How does a small protein grip a surface that mixes opposite charges, exposed backbone and scattered greasy side chains? Each polar group it covers gives up water and needs a partner in return, and each hydrophobic patch needs a side chain of matching shape. That is the problem posed by this site on a Clostridium toxin of the PemK/MazF family.

The target sequence is: MVTKYKDFDVIEDDRSFAWGEIWKVRDALVTLLPTDRVNVPRNIHPCRLIVITQNCEENNNKYFPVIRVAPLASDIKYQQKFDILLKKDIDATGIDKTCMIQMHLEQPMLKKDLFEKVGEVSEDKLYEIIALEADLIGLDLDGQTDNDEE

The starting binder, an 82-residue minibinder, is: SEGLPEVDWDALAEPEAMEEYMRLYTELLAEAMEARGMGEDDEGLSPTSNSAPQDDGPPNPEKNAMYLEAMARAFQAWLEAQ

Computed backbone of the complex, before any changes:
Amino acid sequence: MVTKYKDFDVIEDDRSFAWGEIWKVRDALVTLLPTDRVNVPRNIHPCRLIVITQNCEENNNKYFPVIRVAPLASDIKYQQKFDILLKKDIDATGIDKTCMIQMHLEQPMLKKDLFEKVGEVSEDKLYEIIALEADLIGLDLDGQTDNDEE
Amino acid sequence: SEGLPEVDWDALAEPEAMEEYMRLYTELLAEAMEARGMGEDDEGLSPTSNSAPQDDGPPNPEKNAMYLEAMARAFQAWLEAQ
């Protein structure tokens, strides 16, 4: 018999977590780079919104305590290549202003730390997430070649 | 001298506990901002909203101190309600 955690039930989670849902987490648990290395200390916030970027059976496996997420930020004037714009009331529910998904900061999170579901992104934004996931790993989903001259 | 408690995040580990704490925090922060006239001029976040944070610019020590105090006061209120 091997006990990996003293209180294994502390990390079990039998709630439901779906791809594209937006949740609140404690801000300090979210890694922001390069911000966390260049703005020390960063501005204090009580919590931060994240979007669930994982879509597999483990999302709802109560014995799999980790889920992949990406943070939301409202610094839209600094939108860059791996940021996905979310317009309030158009691209997501549960947000109260236009913001962006920072896909380059996609990171693991304990499911237990997602404490409040606030909404979800639109289907079109899920497809944008897929496209940037593929780009981040160098996968060409378009199937296009240099012969696309027509 | 009374110390406001340091927030014990392990005591708030269960989602329901964190959600209850955040209700207390939201109310206390809204009161603090109103007392300082800050709610109208808050360029970044409403403390009561589902806003994504704004992280640009240098840290704001006065605003950060208000947030930290509200977090500690909310934890004290949460402890007293247990």

All the structures and binding effects here come from computational prediction, and none from laboratory measurement. Every swap is made in the binder, and each design is compared with its parent, the best design up to that point.

## Position 45

Is L45V, in the binder's third helix, tolerated without loss of affinity? Yes, predicted affinity is about unchanged. Neither leucine nor valine keeps steady contact with the target, so the shorter side chain probably has little to lose. The parent stays.

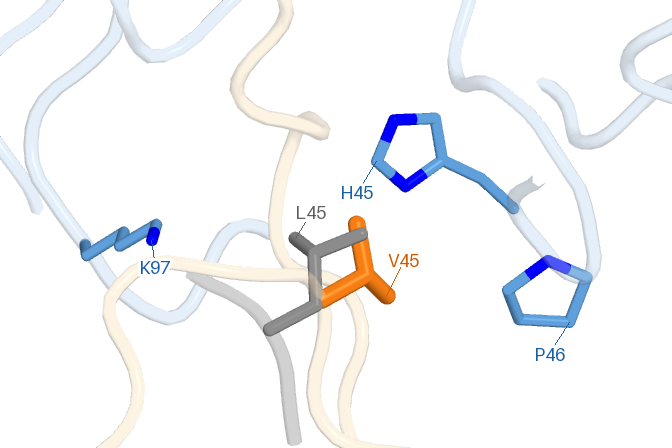
L45V is shown near target H45, P46 and K97, with the old side chain gray, the new one orange and target residues blue. Each close-up shows one of several predicted models, with close polar atoms joined by dashes; a bond that most other predictions lack is treated as absent in the text.

## Position 18

Would M18F, in the second helix, make binding worse or better? Far worse, the model predicts. Methionine rests against target F115, but with phenylalanine the binder cannot be placed reliably. Perhaps a rigid ring will not fit where a flexible chain does, though there are no trustworthy contacts to confirm it.

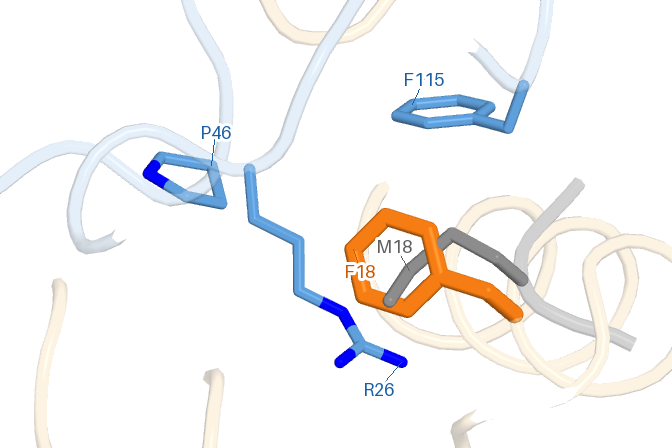
M18F is shown with target R26, P46 and F115.

## Position 19

Suppose we swap in E19R, also in the second helix. Is that an upgrade? Yes, a predicted upgrade. Glutamate sits against target E116, negative beside negative. Arginine lies along target F115 and E116 and hydrogen-bonds to the F115 backbone, although it approaches the positive target R15. Relief of the acid-acid repulsion is a plausible cause of the gain. E19R is carried forward.

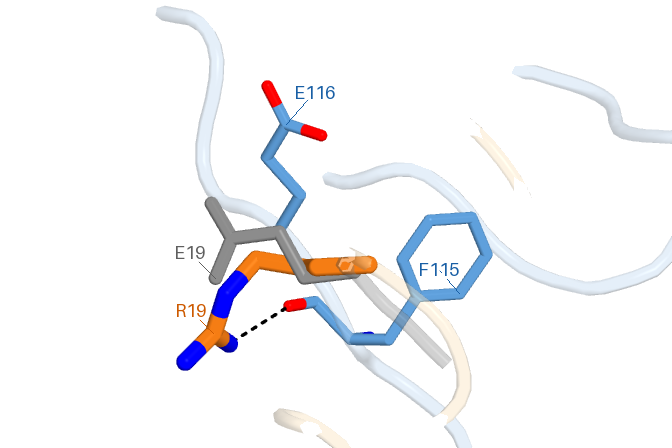
E19R is shown with target F115 and E116.

## Position 54

Any binding penalty from Q54S, in the binder's long loop? None; the model predicts a bonus. Serine keeps the backbone hydrogen bonds to target H45 and S74 and adds a bond to target D75, a natural partner for a hydroxyl. Binder D56 also eases away from D75 and bonds to target Y78, which may help. Q54S is kept.

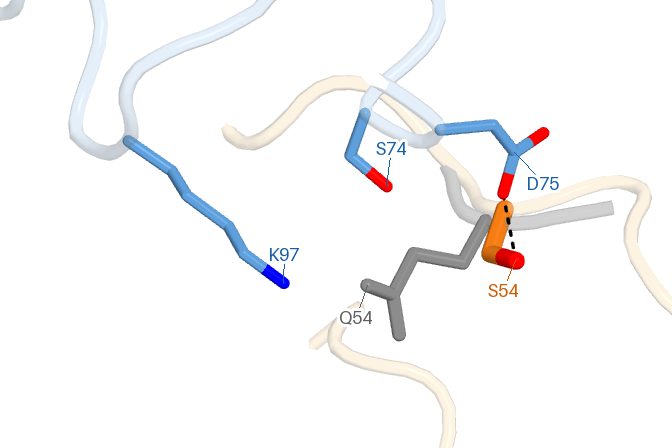
Q54S is shown with target S74, D75 and K97.

## Position 13

Does A13Q, in the first helix, enhance binding? No, computed binding is essentially unaltered. Alanine grazes target T3 and K112, and glutamine only grazes K112, so its amide appears to find no useful partner. The parent stays.

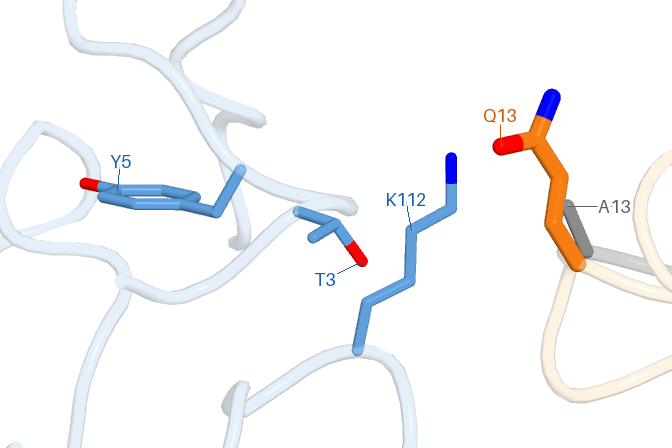
A13Q is shown with target T3, Y5 and K112.

## Positions 22 and 43

Are M22W in the second helix and E43D in the third tolerated together? No, predicted affinity falls sharply. Methionine nestles among target R26, P46 and F115. Tryptophan keeps P46 and F115 but trades R26 for target K24 and C47. Either acid at binder position 43 merely skims the target. The bulky ring is the likelier culprit, but the swaps are not tested apart.

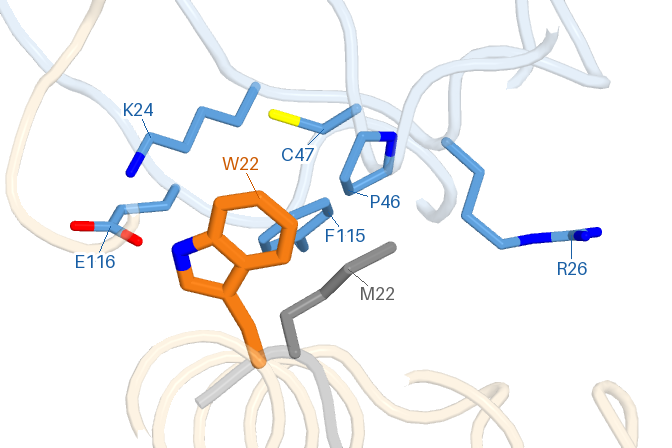
M22W is shown with target K24, R26, P46, C47, F115 and E116.

## Positions 19, 59 and 67

Would R19E, P59A and Y67R together make binding worse or better? Worse, by prediction. Glutamate again faces target E116 and gives up the bond to the F115 backbone. In the loop, alanine meets target P41 and N43, where proline met N39. In the fourth helix, arginine bonds to the backbone of target I44 but loses tyrosine's snug contact with that residue. Undoing E19R probably costs something, though the blame cannot be divided.

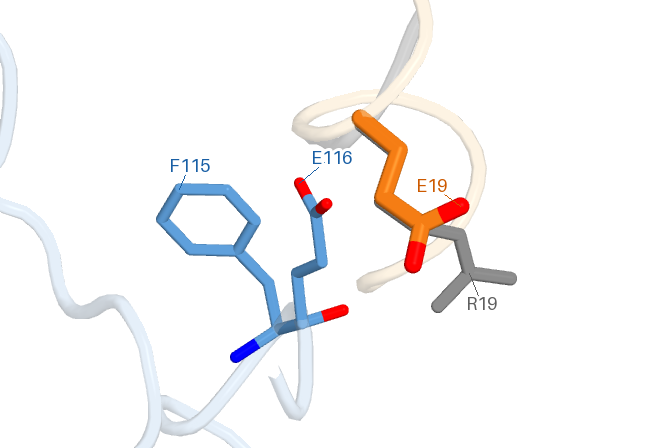
R19E is shown with target F115 and E116.

## Positions 41 and 59

Suppose we pair D41E, in the third helix, with P59A. Is that an upgrade? Yes, the model favors it. Neither acid at binder position 41 holds a steady contact. Alanine leaves target N39 to settle against P41, R42 and N43, while binder N64 gains a bond to the R42 backbone. Removing proline's ring may let the loop fit more closely, although neither swap is isolated. Both enter the parent.

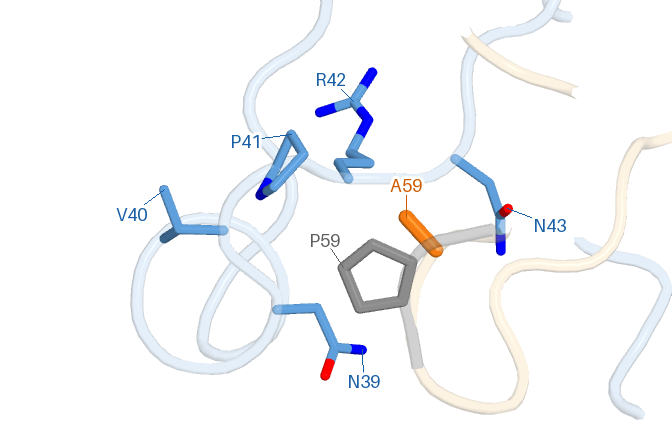
P59A is shown with target N39, V40, P41, R42 and N43.

## Positions 14, 52 and 58

Any penalty from the loop swaps E14R, A52M and P58M? Yes, a heavy predicted penalty. Arginine forfeits glutamate's salt bridge to target K112. Methionine at 52 keeps target L72, A73 and S74 but loses C99, and position 58 stays peripheral. The binder shifts, and its N50 loses a backbone bond to target D96. Both charge reversal and crowding at 52 are plausible causes.

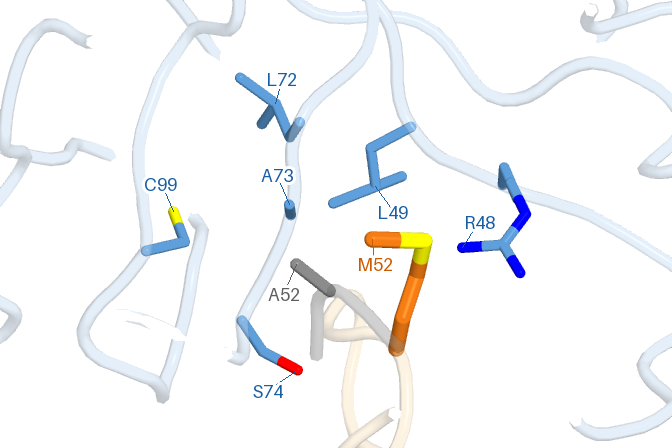
A52M is shown with target R48, L49, L72, A73, S74 and C99.

## Positions 14 and 57

Do E14M and G57H, both in loops, enhance binding? No, they greatly reduce predicted binding, and no dependable complex emerges. In the parent, E14 pairs with target K112 and the G57 backbone bonds to target N39. Methionine cannot form a salt bridge, and histidine may resist a bend that glycine allows. Either could be responsible.

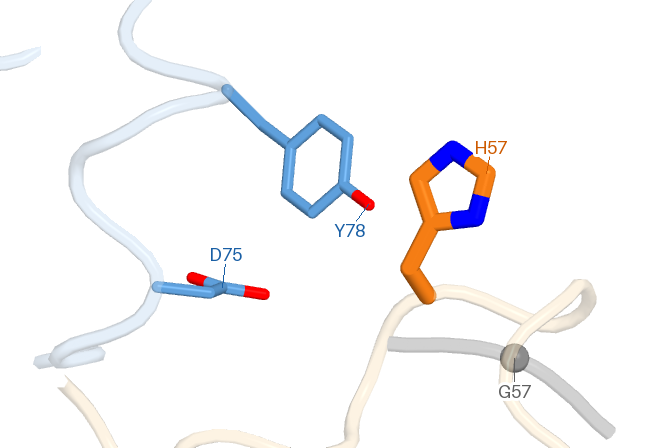
G57H is shown with target D75 and Y78.

## Position 49

Is S49G, in the long loop, tolerated? No, the model says affinity is lost. Serine only brushes target K24 and D96, and glycine only brushes K24, C47 and L49, so the local contacts explain little. Farther off, binder M22 loses target R26 and binder L29 loses target P46. Glycine may loosen the loop enough to unsettle the wider fit.

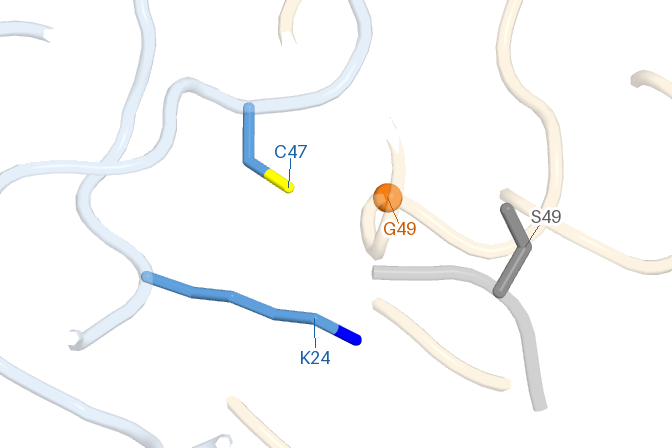
S49G is shown with target K24 and C47, with the old binder laid onto the new pose.

## Positions 51 and 60

Would S51M with N60L, both in that loop, make binding worse or better? Much worse, as modelled. Serine lies against target K97, whereas methionine finds no stable partner. Leucine loses asparagine's backbone bond to target N43, and binder N50 loses its bond to target G94. Greasy side chains seem ill suited to this polar stretch, though we cannot say which matters more.

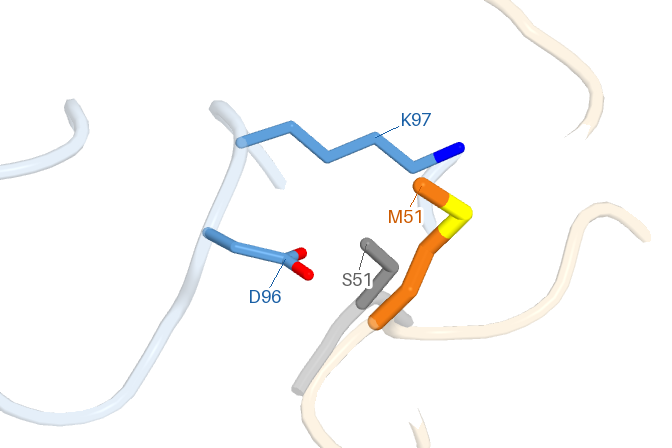
S51M is shown with target D96 and K97.

## Positions 26, 60 and 67

Suppose we combine T26G, in the second helix, with N60D and Y67F. Is that an upgrade? Yes, predicted binding improves. Glycine gives up threonine's contact with target P46, while binder P47 now meets P46 and makes a backbone bond to target K24. Aspartate preserves the backbone bond to target N43. Phenylalanine drops target H45 but still covers I44 and P46, nonpolar partners that need no hydroxyl. The credit belongs to the set, and all three are carried forward.

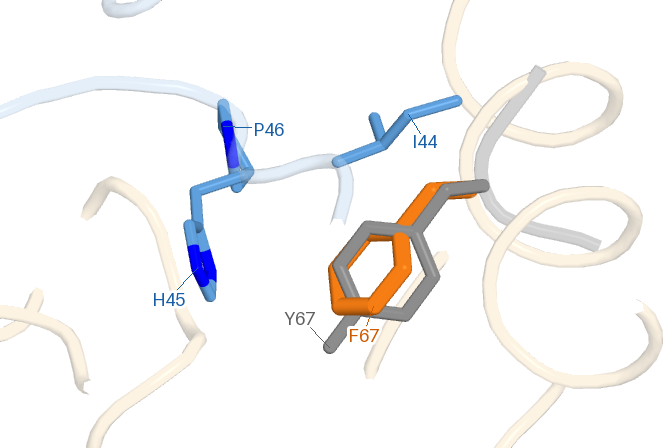
Y67F is shown with target I44, H45 and P46.

## Positions 19, 26 and 45

Any penalty from R19A, G26E and L45V? Yes, a large one is predicted. Alanine loses arginine's bond to the target F115 backbone, and valine loses a faint contact with target H45 and P46. Glutamate gains a salt bridge to target K24, but binder P47 and S49 lose their backbone bonds to that lysine, and P47 leaves P46. The new ion pair may displace a better arrangement.

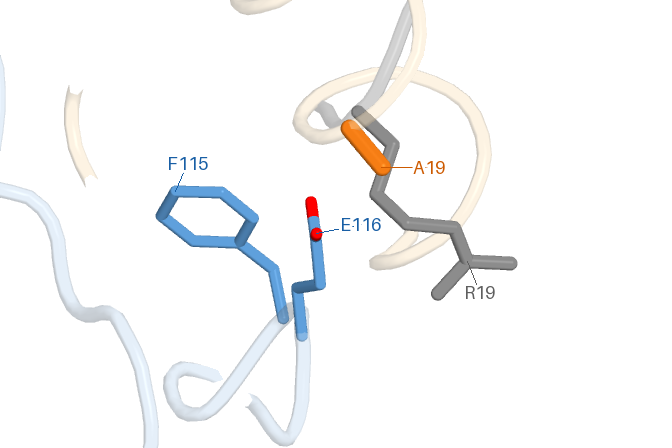
R19A is shown with target F115 and E116.

## Positions 19 and 45

Do R19A and L45V alone enhance binding? No, predicted binding is about unaltered, and the parent stays. Alanine just skims target F115, and valine, like leucine, skims H45 and P46. This points to G26E as the damaging swap in the previous design, at least in that combination. It also suggests that position 19 gains more from shedding its acid than from arginine's own contacts.

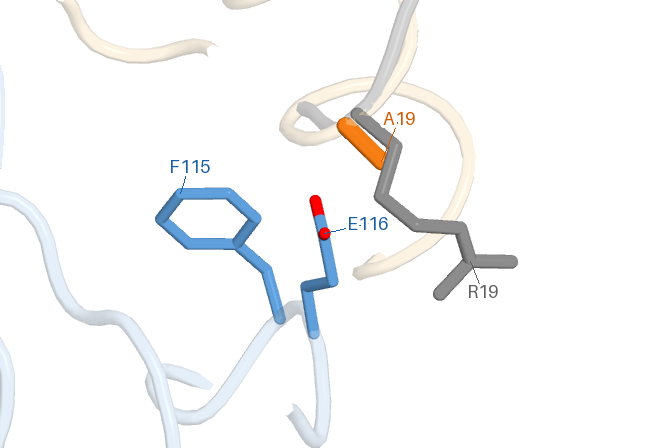
R19A is shown with target F115 and E116.

## Position 13 again

Is A13L tolerated? Yes, with computed affinity essentially unchanged. Alanine now rests on target Y5, and leucine leans on target K112 instead, apparently an even trade. As with glutamine, extra length buys nothing, and the parent stays.

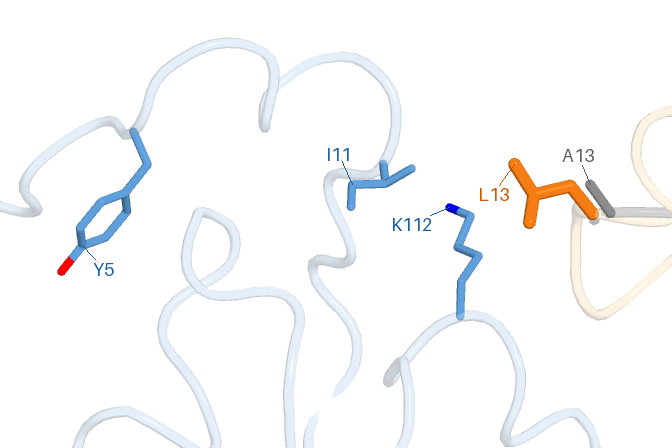
A13L is shown with target Y5, I11 and K112.

## Positions 19 and 49

Would R19A with S49G make binding worse or better? Worse, the model predicts. Alanine again loses the bond to target F115. The backbone bonds from binder positions 47 and 49 to target K24 disappear, although binder T48 picks up bonds to K24 and D96. Since R19A looks harmless alongside L45V and S49G is unfavorable alone, glycine is the likelier cause.

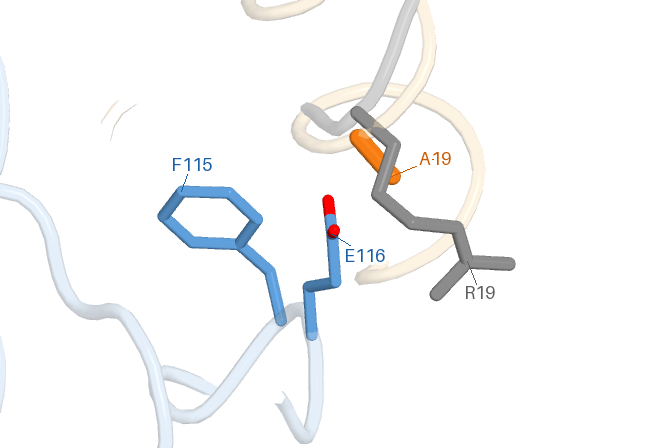
R19A is shown with target F115 and E116.

## What this target wants

The best design carries E19R, T26G, D41E, Q54S, P59A, N60D and Y67F. It is predicted to bind far better than the starting binder, with a confidently modelled interface.

Its sequence is: SEGLPEVDWDALAEPEAMREYMRLYGELLAEAMEARGMGEEDEGLSPTSNSAPSDDGPADPEKNAMFLEAMARAFQAWLEAQ

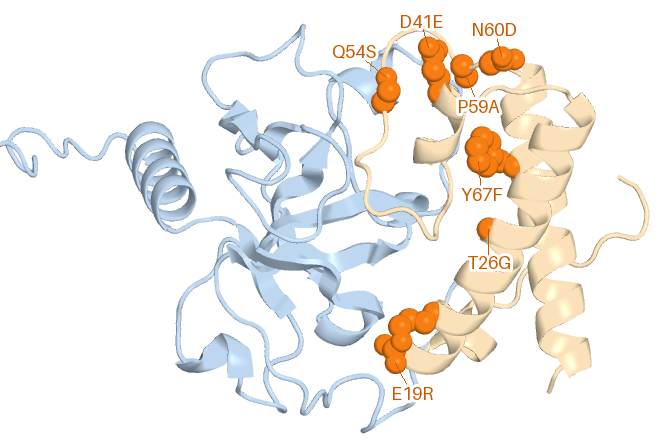
The final complex is shown with the target pale blue, the binder pale orange and the side chains changed from the start as orange spheres.

The predictions favor nonpolar side chains of the right size on the binder's helices: flexible methionines at 18 and 22 against target F115, and F67 and L68 against target I44. Binder M22, Y25, P47 and F67 gather around target P46. They also favor an acid at binder position 14, facing target K112, and arginine or alanine over glutamate at 19, beside target E116.

The binder's long loop supplies most of the hydrogen bonds, many through its backbone. Its N50 engages target K24, G94 and D96, its D55 and D56 pair with target R48 and K77, and its D60 bonds to target N43. Here the predictions favor small residues, with serine at 49 and 54 and, on the evidence of combined swaps, serine at 51, alanine at 52 and 59, and glycine at 57. Binder positions 13 and 45 accept the substitutions tried.

They disfavor phenylalanine at 18, glycine at 49 and glutamate at 26, despite its salt bridge. Less certainly, they warn against tryptophan at 22, losing the acid at 14, and large greasy side chains in the loop.